The target is NrdI from Bifidobacterium animalis subsp. lactis: MSAVVYFSSASRNTERFVEHCDFPSCGVNVFRIPLQPNAAPLNVREPYIIIVPTYGGGDARKAVPPQVKRFLNDPANREWIRGVIASGNTNFGEAYAAAGPIISRKCHVPLMYRFELMGTREDVHAVREGVRRFFSDTPTD

The starting binder is an antibody Fv: VH: QVQLVQSGAEVKKPGSSVKVSCKASGYTFTNYSISWVRQAPGQGLEWIGGIFTESDSTNYNAKFQGRVTITVDKSTTTAYMELSSLRSEDTAVYFCARGNHDFKQKETFVWGQGTTVTVSS VL: DIQMTQSPSSLSASVGDRVTITCKASQSIYKKLAWYQQKPGKAPKFLIYAASNLDSGVPDRFSGSGSGTDFTLTISSLQPEDFATYFCQQLYKFPRTFGQGTKLEIK

Folding the sequences together gives this model.
């Protein structure tokens, strides 16, 4: 089994992006990290790629949402991560999608993709195909 | 043309360090990872570690943890592997190799020519 | 760590023979497997990615198959230049482990 784990703020931009990717049609499970800080913790025990927004308005110290930090600070969740996909705002220059490089460095996984805000149709296609190829045992093209 | 060109052969004494360079050209350096692999005389390939060039995130084989440091210089498109506390069993050919890590590229590998490191008293 | 086990460790064959080399992973790696060819004194040469896709310029007598844990490399009709050592490598998880190699020799 394989999965996408995502976090989405109250804006729901990341949630809509993930919905458009339609990972279940590729046989990839989808799990949402709870928005509420006191919600029961999410436990994932299968290989996953994480998709996260960047917080902090350009401040790298605040870039990773607290809910994502809590999820990844659990070693039992962290051992299953295979990569990170991050969204951000290009107006912040080097801080653009900074949650991606931070998670990549701390979890020792690749930053697989970056996109702005809620992403374009091209971003949805690229991420859907990238995740499918990563977890697929079917020949491509 | 994609190329990885490594620094020249090294002869080292036990207990010293070696730093091997790997100059990349012919592609966008930050779109790919760099791995380091060694091969002792008459032996197979052994993965030492690698680096994601965009994030500077590293992975090391536990066998080398604490003795190896992999870095990149994005401005010169050069990767480095430094191995410290050298022993005679570290005598090997050391290769750098380019690999993929994002969704935009097919999985491919390109190898450097190798750097012979000899550790002897 | 994911252990990669190649069989056989060595193989003698004649020009024109069909040979099959196997590689077994200790856990599923999906299709995240590469094959390399190495001649003495040379760097490895990339042959196959994603278990079955030939790299550019690799002759079509080479083919790869498998997914999950069991993989094969097949050379349909050996040529003199194919005598080399072959390695598989898993690209699914860190550390990126290699099989121990298969030496293919002239009979």
């Amino acid at each position: 089994m394989s999965a996408v784990v995502y976090f989405s703020s109250a804006s729901r931009n990341t949630e809509r992006f993930v919905e458009h990717c339609d990972f279940p049609s590729c046989g990839v499970n989808v799990f949402r990290i709870p928005l509420q800080p006191n919600a029961a913790p999410l436990n994932v025990r299968e290989p996953y790629i994480i998709i996260v927004p960047t917080y902090g308005g350009g401040d790298a110290r605040k870039a990773v949402p607290p809910q994502v930090k809590r999820f990844l600070n659990d070693p039992a969740n962290r051992e299953w991560i295979r990569g990170v996909i991050a969204s951000g705002n290009t107006n912040f220059g080097e801080a653009y999608a900074a949650a991606g490089p931070i998670i990549s460095r701390k979890c020792h996984v690749p930053l697989m993709y970056r996109f702005e805000l809620m992403g374009t149709r091209e971003d949805v296609h690229a991420v859907r195909e990238g995740v499918r190829r990563f977890f697929s045992d079917t020949p491509t093209d | 043309q994609v190329q990885l060109v490594q620094s020249g052969a090294e002869v080292k004494k036990p207990g010293s360090s070696v730093k091997v360079s790997c100059k990349a050209s012919g592609y966008t350096f930050t779109n790919y990872s760099i791995s380091w692999v060694r091969q002792a005389p008459g032996q197979g390939l052994e993965w030492i570690g690698g680096i994601f060039t965009e994030s500077d995130s590293t992975n090391y084989n536990a066998k080398f943890q604490g003795r190896v440091t992999i870095t990149v210089d994005k401005s010169t498109t050069t990767a480095y592997m430094e191995l410290s506390s050298l022993r005679s069993e570290d005598t090997a050919v050391y290769f750098c190799a380019r690999g993929n890590h994002d969704f935009k590229q097919k999985e491919t590998f390109v190898w450097g020519q190798g750097t012979t490191v000899t550790v002897s008293s | 760590d994911i252990q990669m086990t190649q069989s056989p460790s060595s193989l003698s064959a004649s020009v024109g023979d069909r040979v099959t080399i196997t590689c077994k992973a200790s856990q599923s790696i999906y299709k995240k497997l590469a094959w390399y060819q190495q001649k003495p004194g040379k760097a490895p040469k990339f042959l196959i990615y994603a278990a079955s896709n030939l790299d550019s310029g690799v002759p079509d007598r080479f083919s790869g198959s498998g997914s999950g844990t069991d993989f094969t490399l097949t050379i349909s009709s050996l040529q003199p230049e194919d005598f080399a050592t072959y390695f598989c490598q898993q690209l699914y998880k860190f550390p990126r482990t290699f099989g121990q190699g298969t030496k293919l020799e002239i009979k």

The heavy chain meets the target along P101 to R114 and at the helix bearing V127, G130 and V131. The light chain covers F134, F135 and the tail beyond them, along with M1, P47 and R82. Binder residues carry the prefix H: (heavy) or L: (light), target residues carry none, and numbering is sequential along each chain. All structures and outcomes here come from a predictive model, and real binding may differ.

## Mutant 1: L:K31N

In the starting design, L:K31 lies against D137 and T138 in the target's tail. Asparagine here is computed to be favorable, and the mutant becomes the running best. L:N31 forms a backbone-to-backbone hydrogen bond with S136 and bonds to the T138 backbone, while L:K32 gains bonds to the backbones of R133 and F134. The shorter side chain may let the loop settle closer.

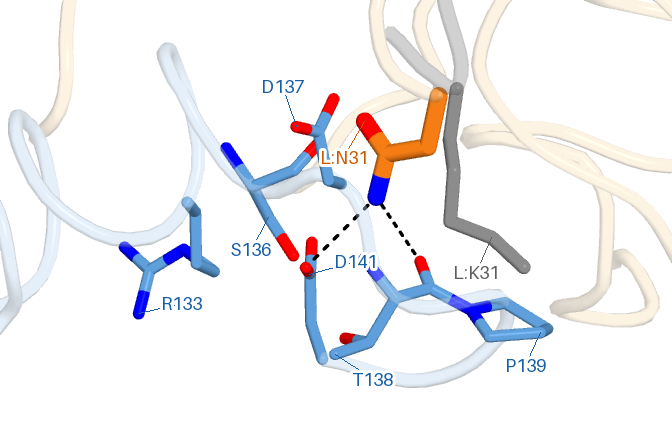
L:K31N beside S136, D137 and T138, with the old side chain gray, the new one orange and target residues blue. In every panel, a dashed line is a polar contact in that particular model; the text counts only contacts that most of the models share.

## Mutant 2: H:N59Y

H:N59 hydrogen-bonds to the backbone of H108. Tyrosine is expected to reduce affinity sharply and is not kept. No reliable complex is predicted, perhaps because a bulky ring cannot reproduce the small amide's bond.

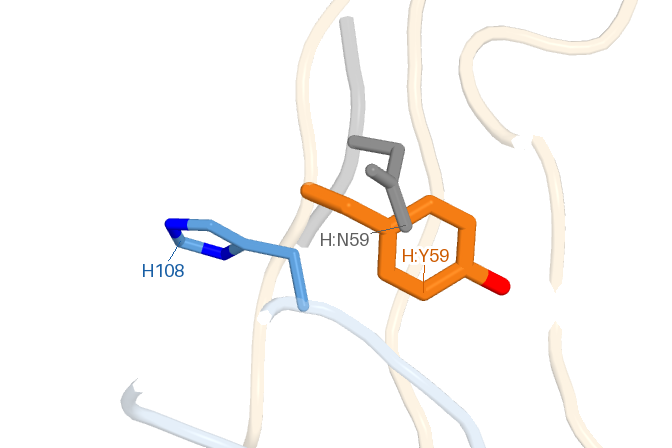
H:N59Y with target residue H108.

## Mutant 3: H:H101L

H:H101, in CDR-H3, touches P110 and bonds to the L111 backbone. The change to leucine is computed to be highly unfavorable, leaving the running best in place. The binder's position becomes uncertain. Leucine has neither a flat ring nor polar side-chain atoms, and either loss could matter.

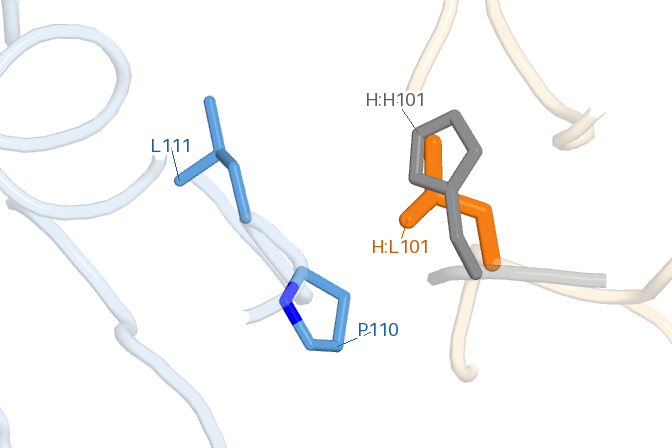
H:H101L with P110 and L111.

## Mutant 4: H:S57R

H:S57 bonds to the S104 backbone and rests against R105. A large reduction in affinity is expected from arginine, so serine stays. Although the resulting pose is too uncertain to interpret, a long cation beside R105 plausibly brings crowding and repulsion.

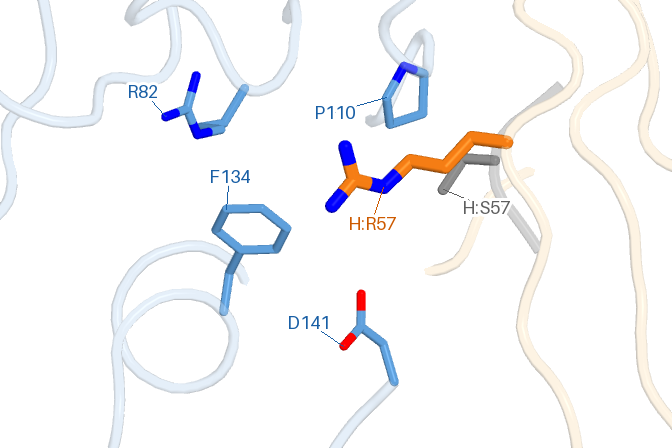
H:S57R with R82, P110, F134 and D141, the old binder laid onto the new pose.

## Mutant 5: H:K104Y

H:K104 lies against Y113. Tyrosine in its place is computed to be strongly unfavorable and is dropped. The model finds no convincing arrangement of the complex. This CDR-H3 position may need lysine's flexibility or charge.

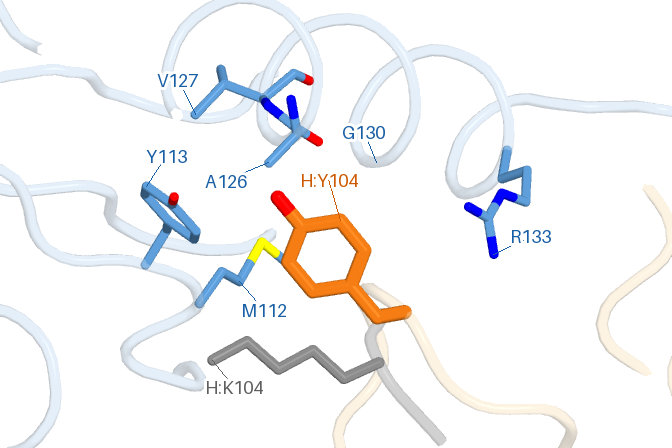
H:K104Y with M112, Y113, A126 and V127, the old binder laid onto the new pose.

## Mutant 6: L:K32N

L:K32 touches F134 and bonds to the backbones of R133 and F134. Asparagine is expected to enhance affinity greatly, and it joins the running best. L:N32 keeps both interactions with F134, and L:Y92 now reaches that residue too, although the bond to R133 and that of L:N31 to T138 disappear. Removing a long, positive side chain near R133 probably eases the fit around F134.

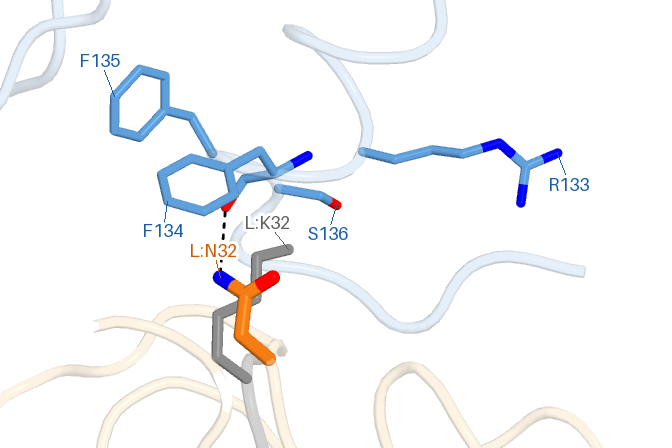
L:K32N with R133, F134, F135 and S136.

## Mutant 7: H:S55T

H:S55, in CDR-H2, touches P101. Threonine is computed to be neutral and is not adopted. It adds contact with L111 and a backbone hydrogen bond to R105, but H:H101 loses P110, so the changes may cancel.

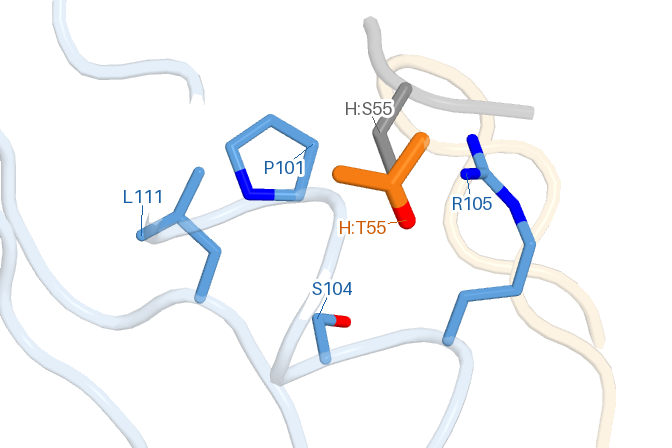
H:S55T with P101, S104, R105 and L111.

## Mutant 8: H:F52W/L:N53K/L:K93N

H:F52 sits on V109 and P110, L:N53 bonds to T140, and L:K93 lies against the similarly charged R82. Together the mutations are computed to be unfavorable, and none is kept. Tryptophan retains the same partners and L:N93 relieves the charge pairing, but L:K53 creates another near R133, and H:H101 loses P110 and L111. The cost cannot be assigned to any single mutation.

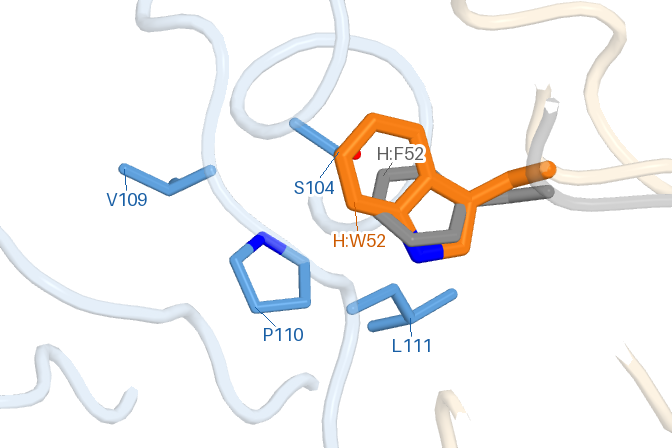
H:F52W with S104, V109, P110 and L111.

## Mutant 9: H:S57A

In the running best, H:S57 touches R105 and bonds to its backbone. Alanine is expected to leave affinity about the same, so the running best stands. The contact with R105 survives without the bond, suggesting that the hydroxyl is dispensable and that arginine's problem is size or charge.

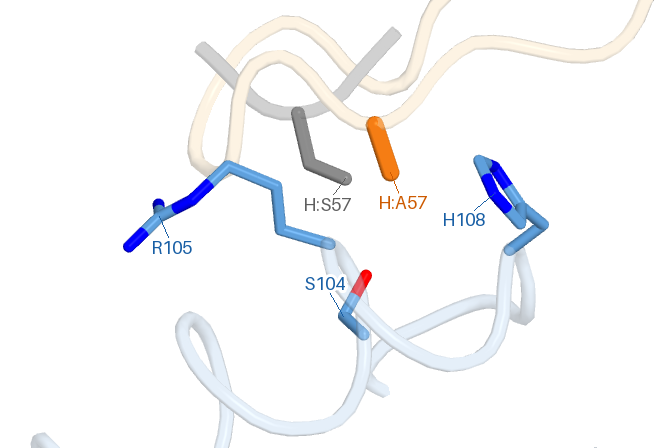
H:S57A with S104, R105 and H108.

## Mutant 10: H:E54Y

H:E54 forms a salt bridge with R114. Tyrosine is computed to be slightly favorable and is carried forward. It lies against L111 and bonds to its backbone, while H:H101 gives up its own bond there. The added nonpolar contact may just outweigh the lost ion pair.

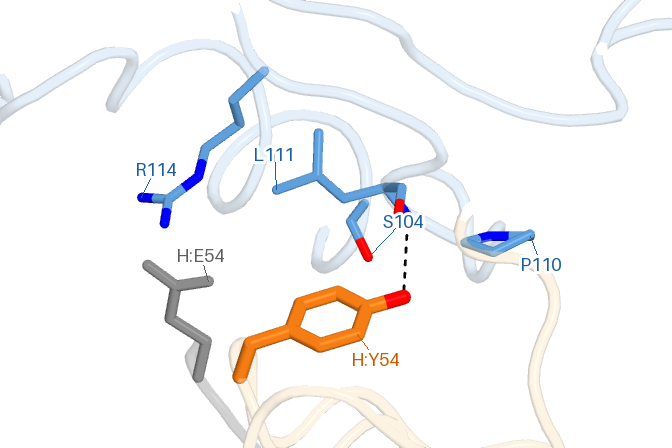
H:E54Y with P110, L111 and R114.

## Mutant 11: H:S55D

H:S55 now touches P101 and hydrogen-bonds to S104 and, through its backbone, R105. Little change in affinity is expected from aspartate, which is not retained. Only the P101 contact remains, while H:F52 shifts from V109 and P110 to L111 and H:Y54 bonds to the G93 backbone. The loop appears to compensate by rearranging.

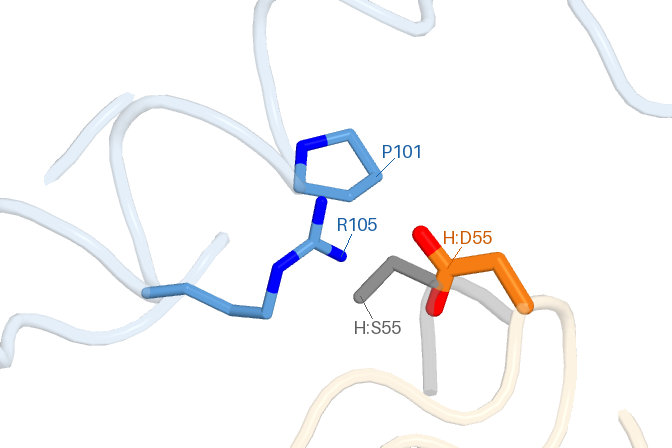
H:S55D with P101 and R105, the old binder laid onto the new pose.

## Mutant 12: L:N31R

L:N31 pairs its backbone with that of S136. Arginine is computed to make no appreciable difference, and the running best is unchanged. It stretches along S136 to P139, but the backbone pairing goes, as do the bonds from H:S55 to S104 and L:Y92 to R82. Broader contact seems to balance these losses.

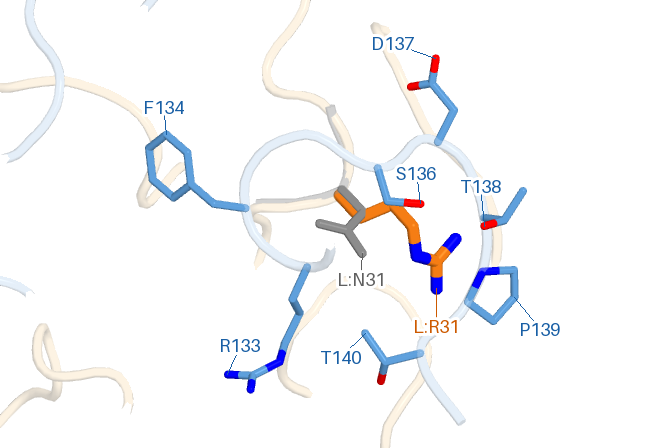
L:N31R with S136, D137, T138 and P139.

## Mutant 13: L:N31K/L:N32M/L:K93R

L:N31 and L:N32 bond to the backbones of S136 and F134, respectively, and L:K93 lies against R82. This combination is expected to reduce affinity severely and is discarded. No dependable pose emerges. A long side chain at L:32 is a plausible cause, given the earlier gain from shortening it, but the mutations' effects cannot be separated.

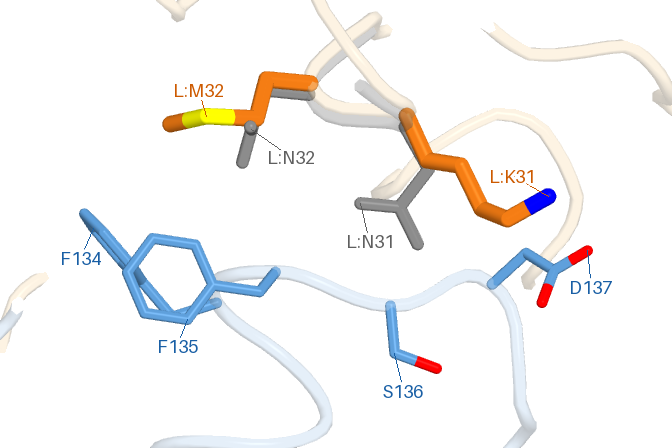
L:N31K/L:N32M with F134 to D137, the old binder laid onto the new pose.

## Mutant 14: H:S57A/L:N31R/L:Y92F

H:S57 touches R105 and bonds to H108 and the S104 backbone, while L:N31 pairs with S136. L:Y92 contacts P47, R82 and F134, also hydrogen-bonding to R82. The triple mutant is computed to be favorable and becomes the running best.

H:A57 keeps R105, L:R31 runs along the tail and bonds to the T138 backbone, and L:F92 nestles among P47, F134 and F135. Phenylalanine plausibly suits this nonpolar patch, and the other mutations were neutral alone. However, L:Y92F is untested by itself, so the gain belongs to the combination.

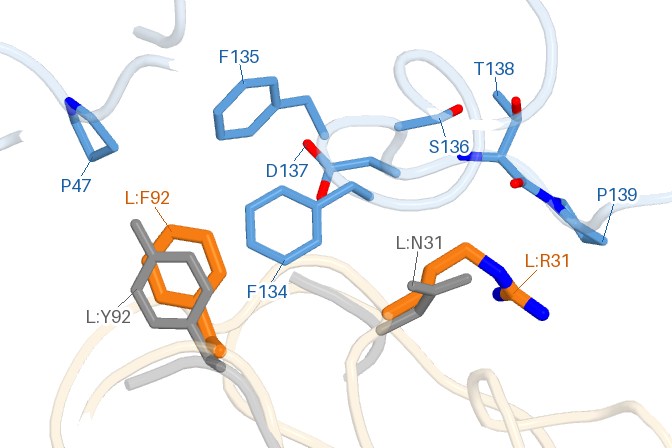
L:N31R/L:Y92F with P47 and F134 to P139.

## Mutant 15: H:S55Q

H:S55 contacts P101, S104 and R105, with a hydrogen bond to S104. Glutamine is expected to enhance affinity slightly and is kept. It preserves the P101 contact and S104 bond and adds a backbone bond to R105, while H:Y54 moves from L111 to R114. A longer, uncharged polar group may fit this helix a little better.

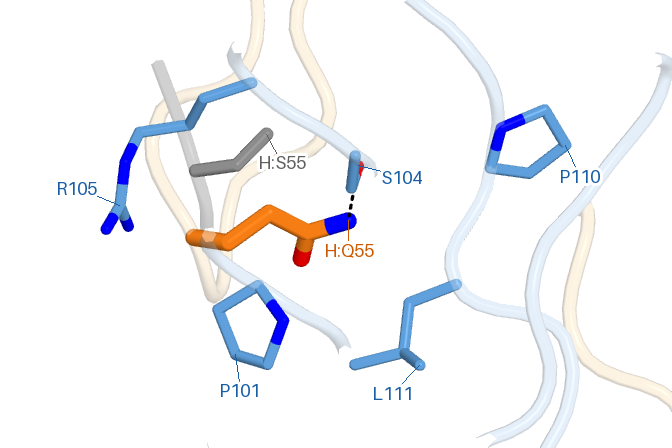
H:S55Q with P101, S104 and R105.

## Mutant 16: H:F103I

H:F103 pairs its backbone with that of M112 and sits among M112, Y113, G130 and V131. Isoleucine is computed to be unfavorable, so phenylalanine remains. All these contacts persist, so they do not explain the loss. The flat ring may simply fill the space better than a branched chain.

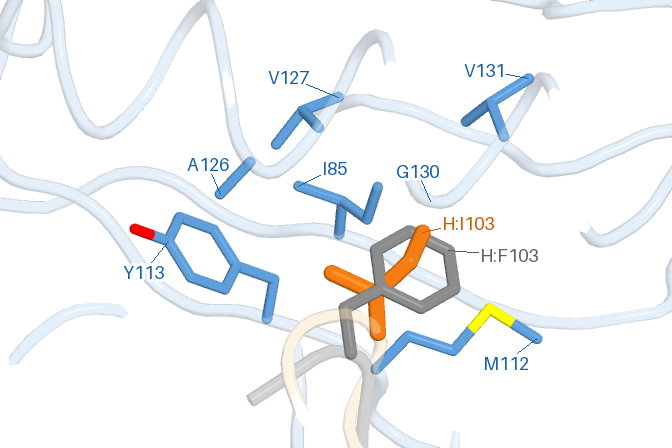
H:F103I with M112, Y113, G130 and V131.

## Mutant 17: L:Y30F

L:Y30 bonds to the M1 backbone and leans on F135 and S136. With phenylalanine, expected affinity is essentially unchanged, and tyrosine stays. The ring keeps F135 and S136 and picks up S2, suggesting that it matters more than the hydroxyl.

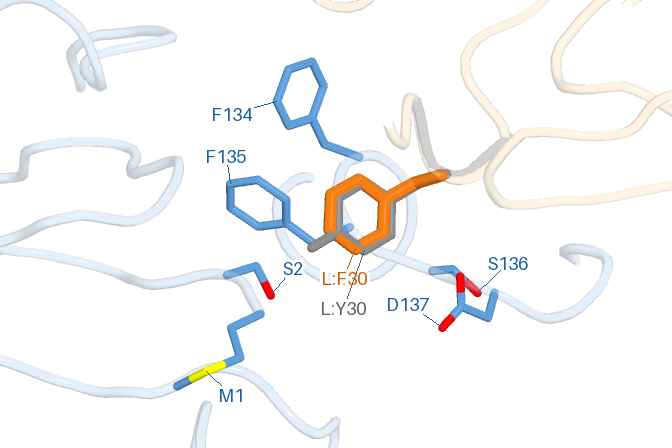
L:Y30F with M1, S2, F135 and S136.

## The resulting design

The overall best is mutant 15, which carries H:E54Y/H:S55Q/H:S57A/L:K31R/L:K32N/L:Y92F and is computed to be far more favorable than the start: VH: QVQLVQSGAEVKKPGSSVKVSCKASGYTFTNYSISWVRQAPGQGLEWIGGIFTYQDATNYNAKFQGRVTITVDKSTTTAYMELSSLRSEDTAVYFCARGNHDFKQKETFVWGQGTTVTVSS VL: DIQMTQSPSSLSASVGDRVTITCKASQSIYRNLAWYQQKPGKAPKFLIYAASNLDSGVPDRFSGSGSGTDFTLTISSLQPEDFATYFCQQLFKFPRTFGQGTKLEIK

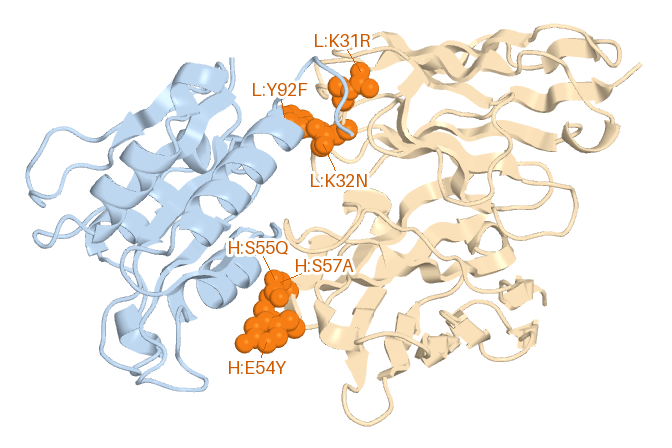
The final complex, with the target pale blue, the binder pale orange and the mutated side chains as orange spheres.

## What the target wants

On the light chain, the predictions favor a short amide at L:32, which bonds to the F134 backbone and gives the largest gain. Aromatic rings at L:30 and L:92 cover the patch around F134 and F135, and either asparagine or arginine at L:31 engages the tail.

On the heavy chain, they favor keeping H:F103 against M112 and the adjacent helix, H:K104 on Y113, H:H101 by P110 and H:N59 at the H108 backbone. H:57 is best kept small. Tyrosine at H:54 and glutamine at the tolerant H:55 offer slight predicted gains.

The changes to avoid, by these predictions, are tyrosine at H:59 or H:104, aliphatic replacements for the rings at H:101 and H:103, and arginine at H:57 beside R105. Less certainly, they also argue against long side chains at L:32 and lysine near R133.